# Mutating a minibinder against a bacterial restriction endonuclease domain-containing protein

Our target was a bacterial restriction endonuclease domain-containing protein: MNYSHPISLKTLVQEDDIGVNAPIIHQSVIARLTAGLYPLYQSKKIPFEPLPETMLTEGYSSPVPDVLLYDHQTEEAKVIIEVCQNSGLKHDTSKIVKLIEDNAYGILEGFVFNYKTQQWLRYRLGDGGVATNSSFSEVLQVDLNTFV

Our starting design was a helical minibinder of 94 residues: QTAAEEDARITQVITTLNAFRRSARRAGASREDIGRINELIIRTRELQGKLRMEVRAAKSPAATRRAVDEAAAGLEKLHDEMIELQEQVRRDLQ

Co-folded model of the target and the binder:
């Protein structure tokens, strides 16, 4: 069920997305994902460290995923996760598909979580530009939905 | 030379570059030198992505061979640049 907001959701999300302040719900999801995944990294059940809001590379215009899984061996993010609401879904899905298929950062898998609908989309390197409805990470062998 | 073989060669160069960046960081390389290594890694990964895209889109064995030949030429250039950069970073650390 979608309701129109008196102020454009695009306007509100845009101001929050420029890094001044994210909505509490958006930040809470990031925190839950990071905190849920971190014990798995510490116990070596996953090989990559979950990090919130971290640059993909050192540089002027580096993208900053909401959560990434960092490989200390290669110094690359292998999984990225974007958190959005309805108005950001198409943008974030297109963003992860491009980031993965350009291959510039070594990313194998990306997710978009819509906290309004609780829906997940997954994109894996080589999926031909089409995201699927899944919260399961083949790279990590975990269901990300268990942490939100 | 097959597309799979060329893809693997690119992966080996990326692996070498990642190890080079890690070693340079441990040795205290400048931010400028680390940035040069990062740029080379990005360009090498982009070459691999281009190869994969062109092979997927190829409609003939000749188109596949062209994609592979272009990737091989690009990789040779990037590998030469890696060697030059390794020497530069070594000099800068002295």
């Amino acid at each position: 069920m979608n309701y129109s907001h008196p102020i454009s959701l695009k306007t509100l999300v845009q101001e929050d997305d420029i890094g001044v302040n994210a909505p509490i719900i958006h930040q809470s999801v990031i925190a839950r994902l990071t905190a849920g995944l971190y014990p798995l990294y510490q116990s070596k059940k996953i090989p990559f460290e979950p990090l919130p809001e971290t640059m993909l590379t050192e540089g002027y215009s580096s993208p900053v995923p909401d959560v990434l899984l960092y490989d200390h061996q290669t110094e690359e993010a292998k999984v990225i996760i974007e958190v959005c609401q309805n108005s950001g879904l198409k943008h974030d899905t297109s963003k992860i598909v491009k980031l993965i298929e350009d291959n510039a950062y070594g990313i194998l898998e990306g997710f978009v979580f819509n906290y309004k609908t609780q829906q997940w989309l997954r994109y894996r390197l080589g999926d031909g530009g089409v995201a699927t409805n899944s919260s399961f990470s083949e790279v990590l062998q975990v269901d990300l939905n268990t942490f939100v | 030379q097959t597309a799979a073989e060329e893809d693997a060669r690119i992966t080996q160069v990326i692996t070498t570059l990642n190890a080079f960046r890690r070693s340079a960081r441990r040795a205290g390389a400048s931010r400028e030198d680390i940035g040069r290594i990062n740029e080379l890694i990005i360009r090498t990964r982009e070459l691999q992505g281009k190869l994969r895209m062109e092979v997927r889109a190829a409609k003939s064995p000749a188109a596949t061979r062209r994609a592979v030949d272009e990737a091989a030429a690009g990789l040779e250039k990037l590998h030469d640049e890696m060697i030059e950069l390794q020497e530069q970073v070594r000099r800068d650390l002295q």

The site of interest on the target consisted mostly of loops: T57 to G59, H72 to T74, N103 to G106, and L125. Strands contributed E75, E76 and K78, and a helix contributed E101 and D102.

The structures and binding effects that follow, however plausible, were computed rather than measured. Each candidate was made from the best design so far, which we will call the parent. For the starting design, the calculation could not settle on a binding pose.

## 1. G49R

We begin in the binder's second helix, where G49R replaced a glycine with a long, positive side chain. Without a reliable pose, G49 had no contacts to assign. Predicted binding was weaker, and the parent stayed. The candidate also lacked a dependable pose, so contacts could not explain the result.

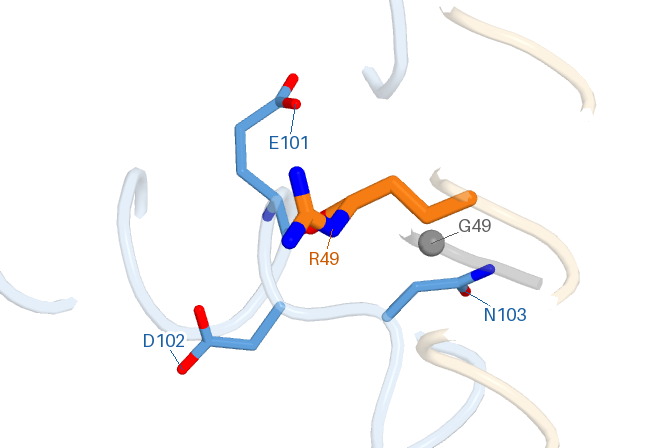
G49R is shown near target E101, D102 and N103, with the old side chain gray, the new one orange and target residues blue. Dashes in these pictures mark polar contacts in a single prediction; the text counts only contacts that most of the models share.

## 2. N38Q and I42S

On the same helix, N38Q lengthened an amide and I42S exchanged a hydrophobic side chain for a small polar one. Neither original residue had known partners. The pair was disfavored by the calculation and dropped. Placement remained uncertain, and neither mutation could be blamed individually.

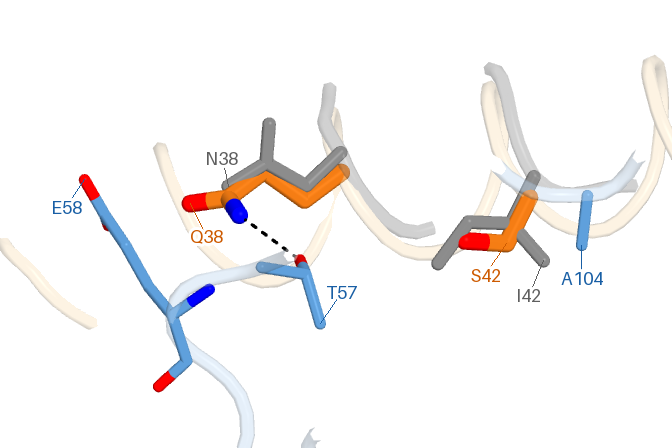
N38Q and I42S are shown with target T57, E58 and A104.

## 3. R45K

R45K, also in helix 2, kept the positive charge but traded a guanidinium group for an amine. What R45 touched was unknown. This candidate was predicted to bind more weakly and was set aside, with no trustworthy pose to tell us why.

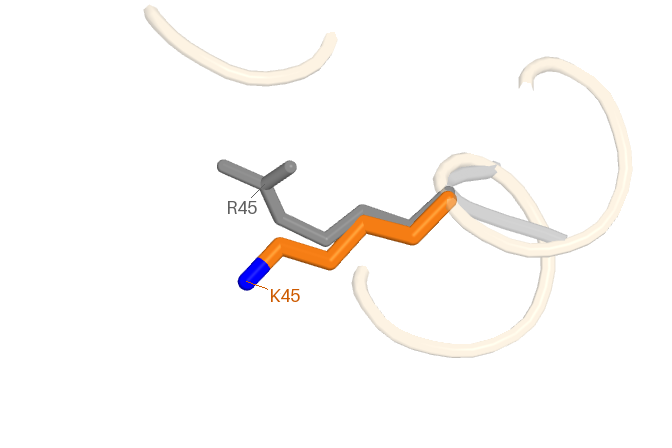
R45K is shown with the old binder laid onto the new pose and no target residue close enough to draw.

## 4. N38D

Next, N38D put a negative charge on helix 2 with little change in shape, again at a residue with undetermined contacts. The mutation was expected to reduce affinity and was not kept. An acid might be unwelcome near the target's glutamates, but without a settled pose that was only a guess.

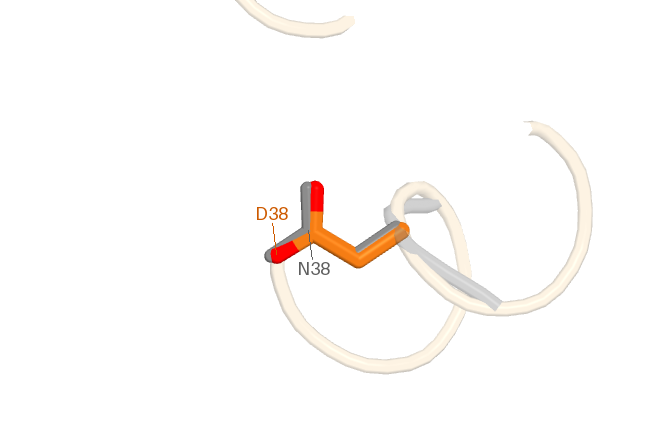
N38D is shown with the old binder overlaid on the new pose, where no target residue lies near enough to appear.

## 5. R45L

R45L replaced the charge at binder position 45, whose partners were still unknown, with a helix-friendly hydrophobic residue. Predicted binding was weaker. The binder still could not be placed reliably, leaving the cause open, and the starting design remained the parent.

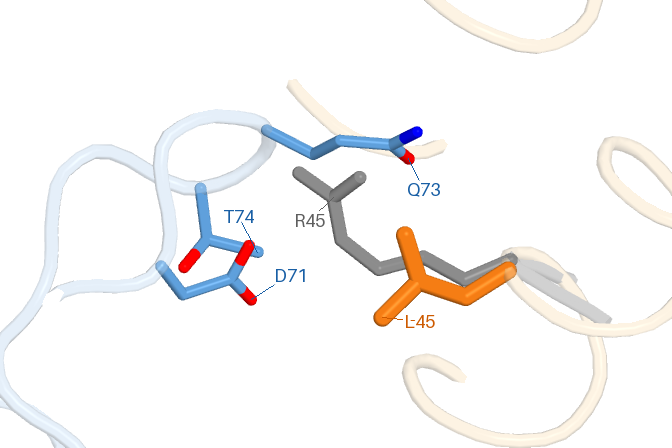
R45L is shown with target D71, Q73 and T74, with the old binder laid onto the new pose.

## 6. M53R and T64V

This candidate combined M53R in helix 2 with T64V in helix 3. Neither old residue had assignable contacts. The pair was favored by the calculation and became the parent.

Now we had a pose to read. Binder R53 hydrogen-bonded to the backbone of target E101, while V64 made no consistent contact with the target. Arginine plausibly suited this acidic stretch, but valine could have acted through the binder's own fold, and no candidate separated the two.

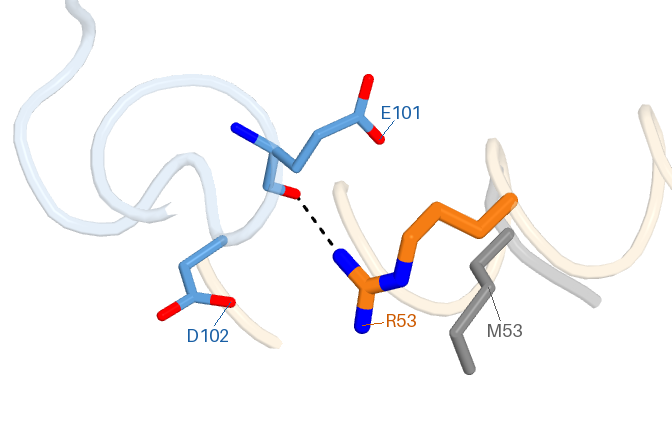
M53R is shown with target E101 and D102.

## 7. I42K and R56L

I42K and R56L added a charge at one point on helix 2 and removed one at another. Binder I42 had grazed target T57, A104 and Y105, and R56 had formed a salt bridge with target E101. The candidate was predicted to bind more weakly and was discarded.

K42 rested against target A104, and L56 against target L125. Binder R21 lost its hydrogen bond to the target's T74 backbone. Binder R45 left target G106 and the like-charged K78 and packed against E76, while binder R53 gained packing with E101. Losing the R56 salt bridge may have mattered, though the lysine could have shared the responsibility.

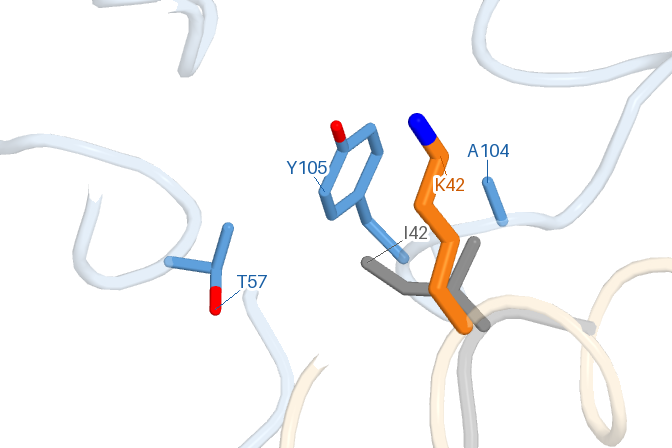
I42K is shown with target T57, A104 and Y105.

## 8. R25I

We turn to helix 1 for R25I. The arginine had formed salt bridges with target E58 and E75 and also lain against E75. Predicted binding was far weaker, so R25 stayed. The candidate no longer had a reliable pose, suggesting that this arginine anchored the binder between acidic side chains in a way isoleucine could not.

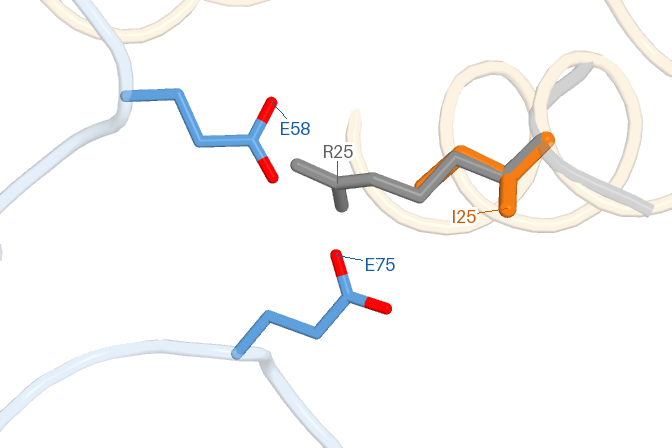
R25I is shown with target E58 and E75, with the variant laid onto the parent's pose.

## 9. R52I

R52I made the same substitution in helix 2, at an arginine that only brushed target N103. It was strongly disfavored by the calculation and was dropped. The pose became uncertain, which so light a contact did not explain. R52 may have contributed longer-range attraction to the acidic site, or the β-branched isoleucine may have suited the helix less well.

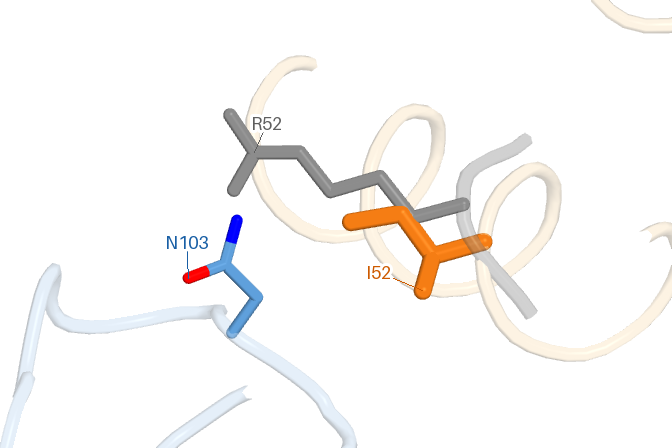
R52I is shown beside target N103.

## 10. G35V

G35V added a small hydrophobic side chain early in helix 2, where glycine had made no lasting contact with the target. The mutation was expected to enhance affinity and was carried forward.

V35 nestled against target G59. Hydrogen bonds also appeared from binder R22 to the backbone of target H72, and from binder N38 to that of target E58. A glycine leaves its loop's backbone accessible, so valine probably filled space there and steadied the surrounding contacts.

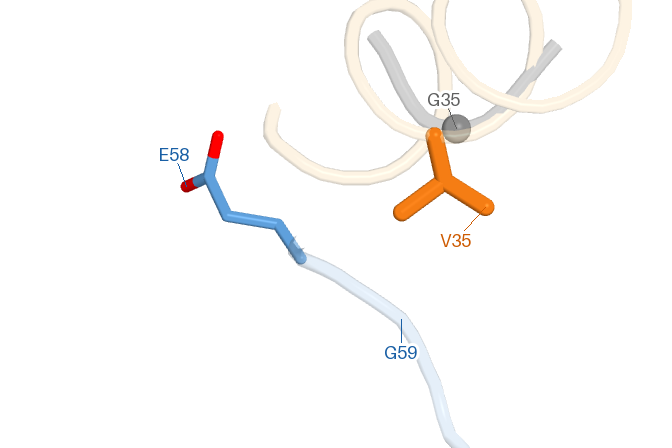
G35V is shown with target E58 and G59.

## 11. R45Q

R45Q put a neutral amide at a position whose contacts we could now see. Binder R45 had a salt bridge with target E76 and a backbone hydrogen bond to N103. It lay along target A104, Y105 and G106, close to the positive K78.

The candidate was predicted to bind much more weakly and was rejected. No dependable pose remained. Glutamine would have avoided repulsion from K78, but arginine's charge and reach apparently mattered more.

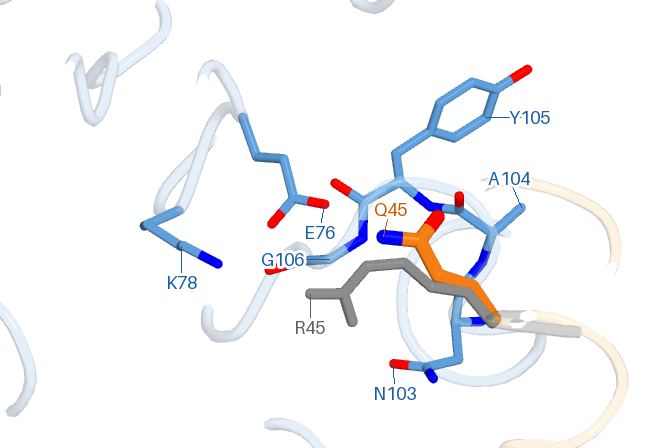
R45Q is shown on the parent's pose with target E76, K78 and N103 to G106.

## 12. R45W

R45W placed a broad aromatic ring where that arginine had paired with target E76 and lain along A104 to G106. It was expected to reduce affinity greatly, and the parent was retained. Again the binder's placement became unclear. Extra packing surface seemed no substitute for a flexible chain with a charged tip.

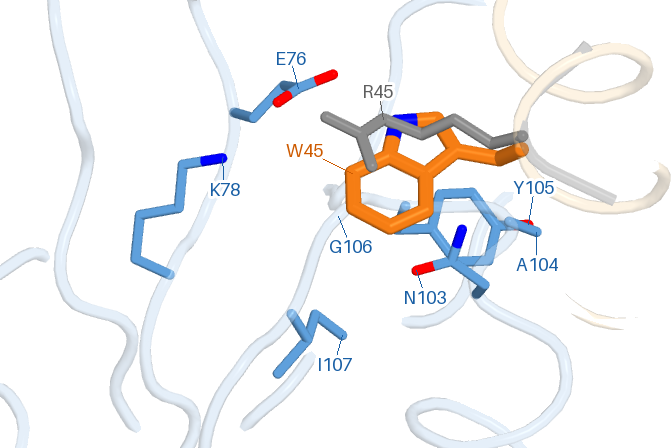
R45W is shown on the parent's pose with target E76, K78 and N103 to I107.

## 13. R22I

Back in helix 1, R22I removed an arginine that had hydrogen-bonded to the backbone of target H72. Predicted binding was stronger, and this candidate became the parent.

I22 packed against target E75, and the neighboring binder R21 gained a hydrogen bond to the E75 backbone. Glutamate has a hydrocarbon stem as well as a charge. With binder R25 already pairing with that charge, covering the stem may have been worth more than the lost bond.

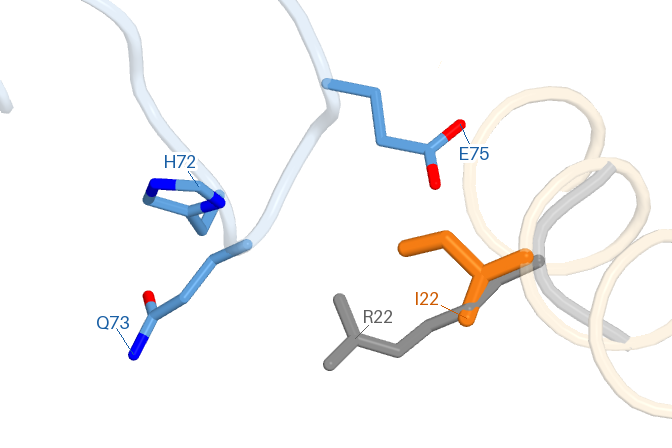
R22I is shown with target H72, Q73 and E75.

## 14. R45I and G49A

R45I and G49A made helix 2 more hydrophobic. Binder R45 had bridged to target E76 and covered N103 to G106, while G49 had skimmed target E101, D102 and N103. The pair was disfavored by the calculation and left behind.

The binder adopted a different pose, with I45 against target V139 and A49 against target Q141. That shift fitted an anchoring role for R45, although alanine's part could not be separated.

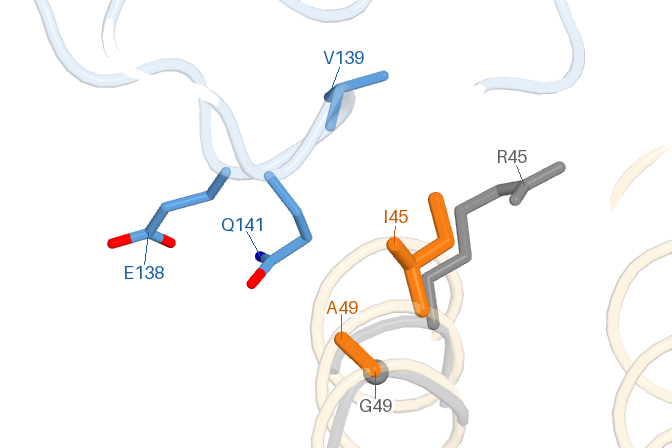
R45I and G49A are shown with target E138, V139 and Q141, with the old binder laid onto the new pose.

## 15. I42R and G49N

I42R and G49N introduced larger, polar side chains into helix 2. Binder I42 had leaned on target Y105, and G49 had lightly touched target E101 to N103. Predicted binding was far weaker, and the parent stood. No reliable pose emerged. Lost hydrophobic packing at 42, crowding at 49, or both could have been responsible.

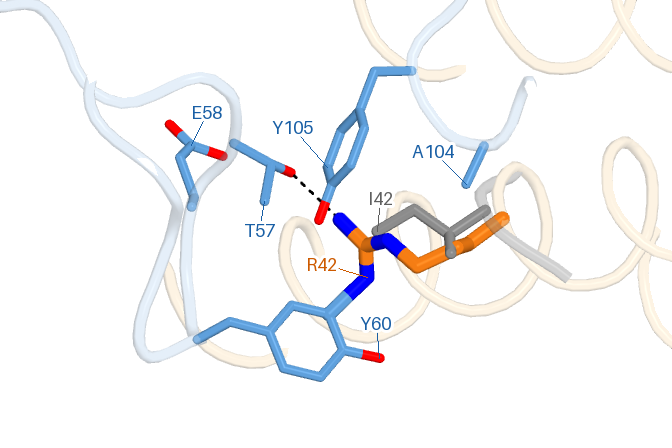
I42R is shown with target T57, E58, Y60, A104 and Y105.

## What this target wanted from a binder

The best design was candidate 13, carrying R22I, G35V, M53R and T64V: QTAAEEDARITQVITTLNAFRISARRAGASREDIVRINELIIRTRELQGKLRREVRAAKSPAAVRRAVDEAAAGLEKLHDEMIELQEQVRRDLQ

It was predicted to bind far more tightly than the starting design, and its interface was modelled with confidence.

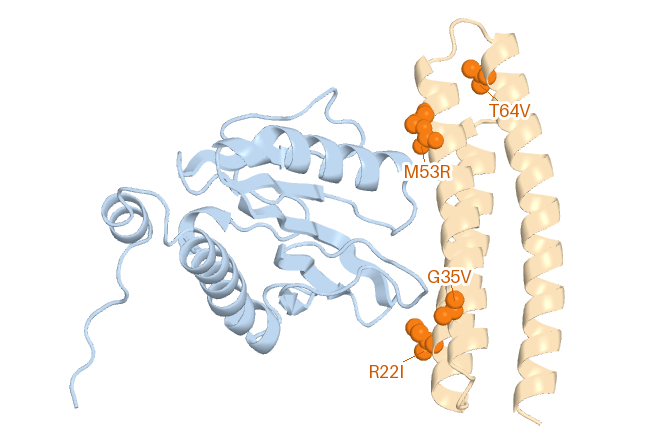
The final complex is shown with the target pale blue, the binder pale orange and side chains that differ from the start as orange spheres.

The predictions favored arginines facing the target's glutamates. The clearest cases were binder R25, bridging target E58 and E75, and binder R45, pairing with target E76 while lying along the N103 to G106 loop. Binder R21 engaged target T74 and E75, and binder R53 and R56 engaged target E101.

Among these charges, the calculation preferred compact hydrophobic side chains: binder I22 on target E75, V35 on G59 and, less certainly, I42 on Y105. Hydrogen bonds from binder N18, R31, N38 and Q48, with packing from binder E46, completed the interface.

The predictions argued against replacing binder R25, R45 or even the lightly contacting R52, and against an acid at 38. They also leaned toward keeping G49 and avoiding polar residues at 42, though most of that evidence came from paired mutations. Positive charge was not favored everywhere: the same arginine-to-isoleucine mutation strengthened predicted binding at position 22 and greatly weakened it one helical turn away, at 25.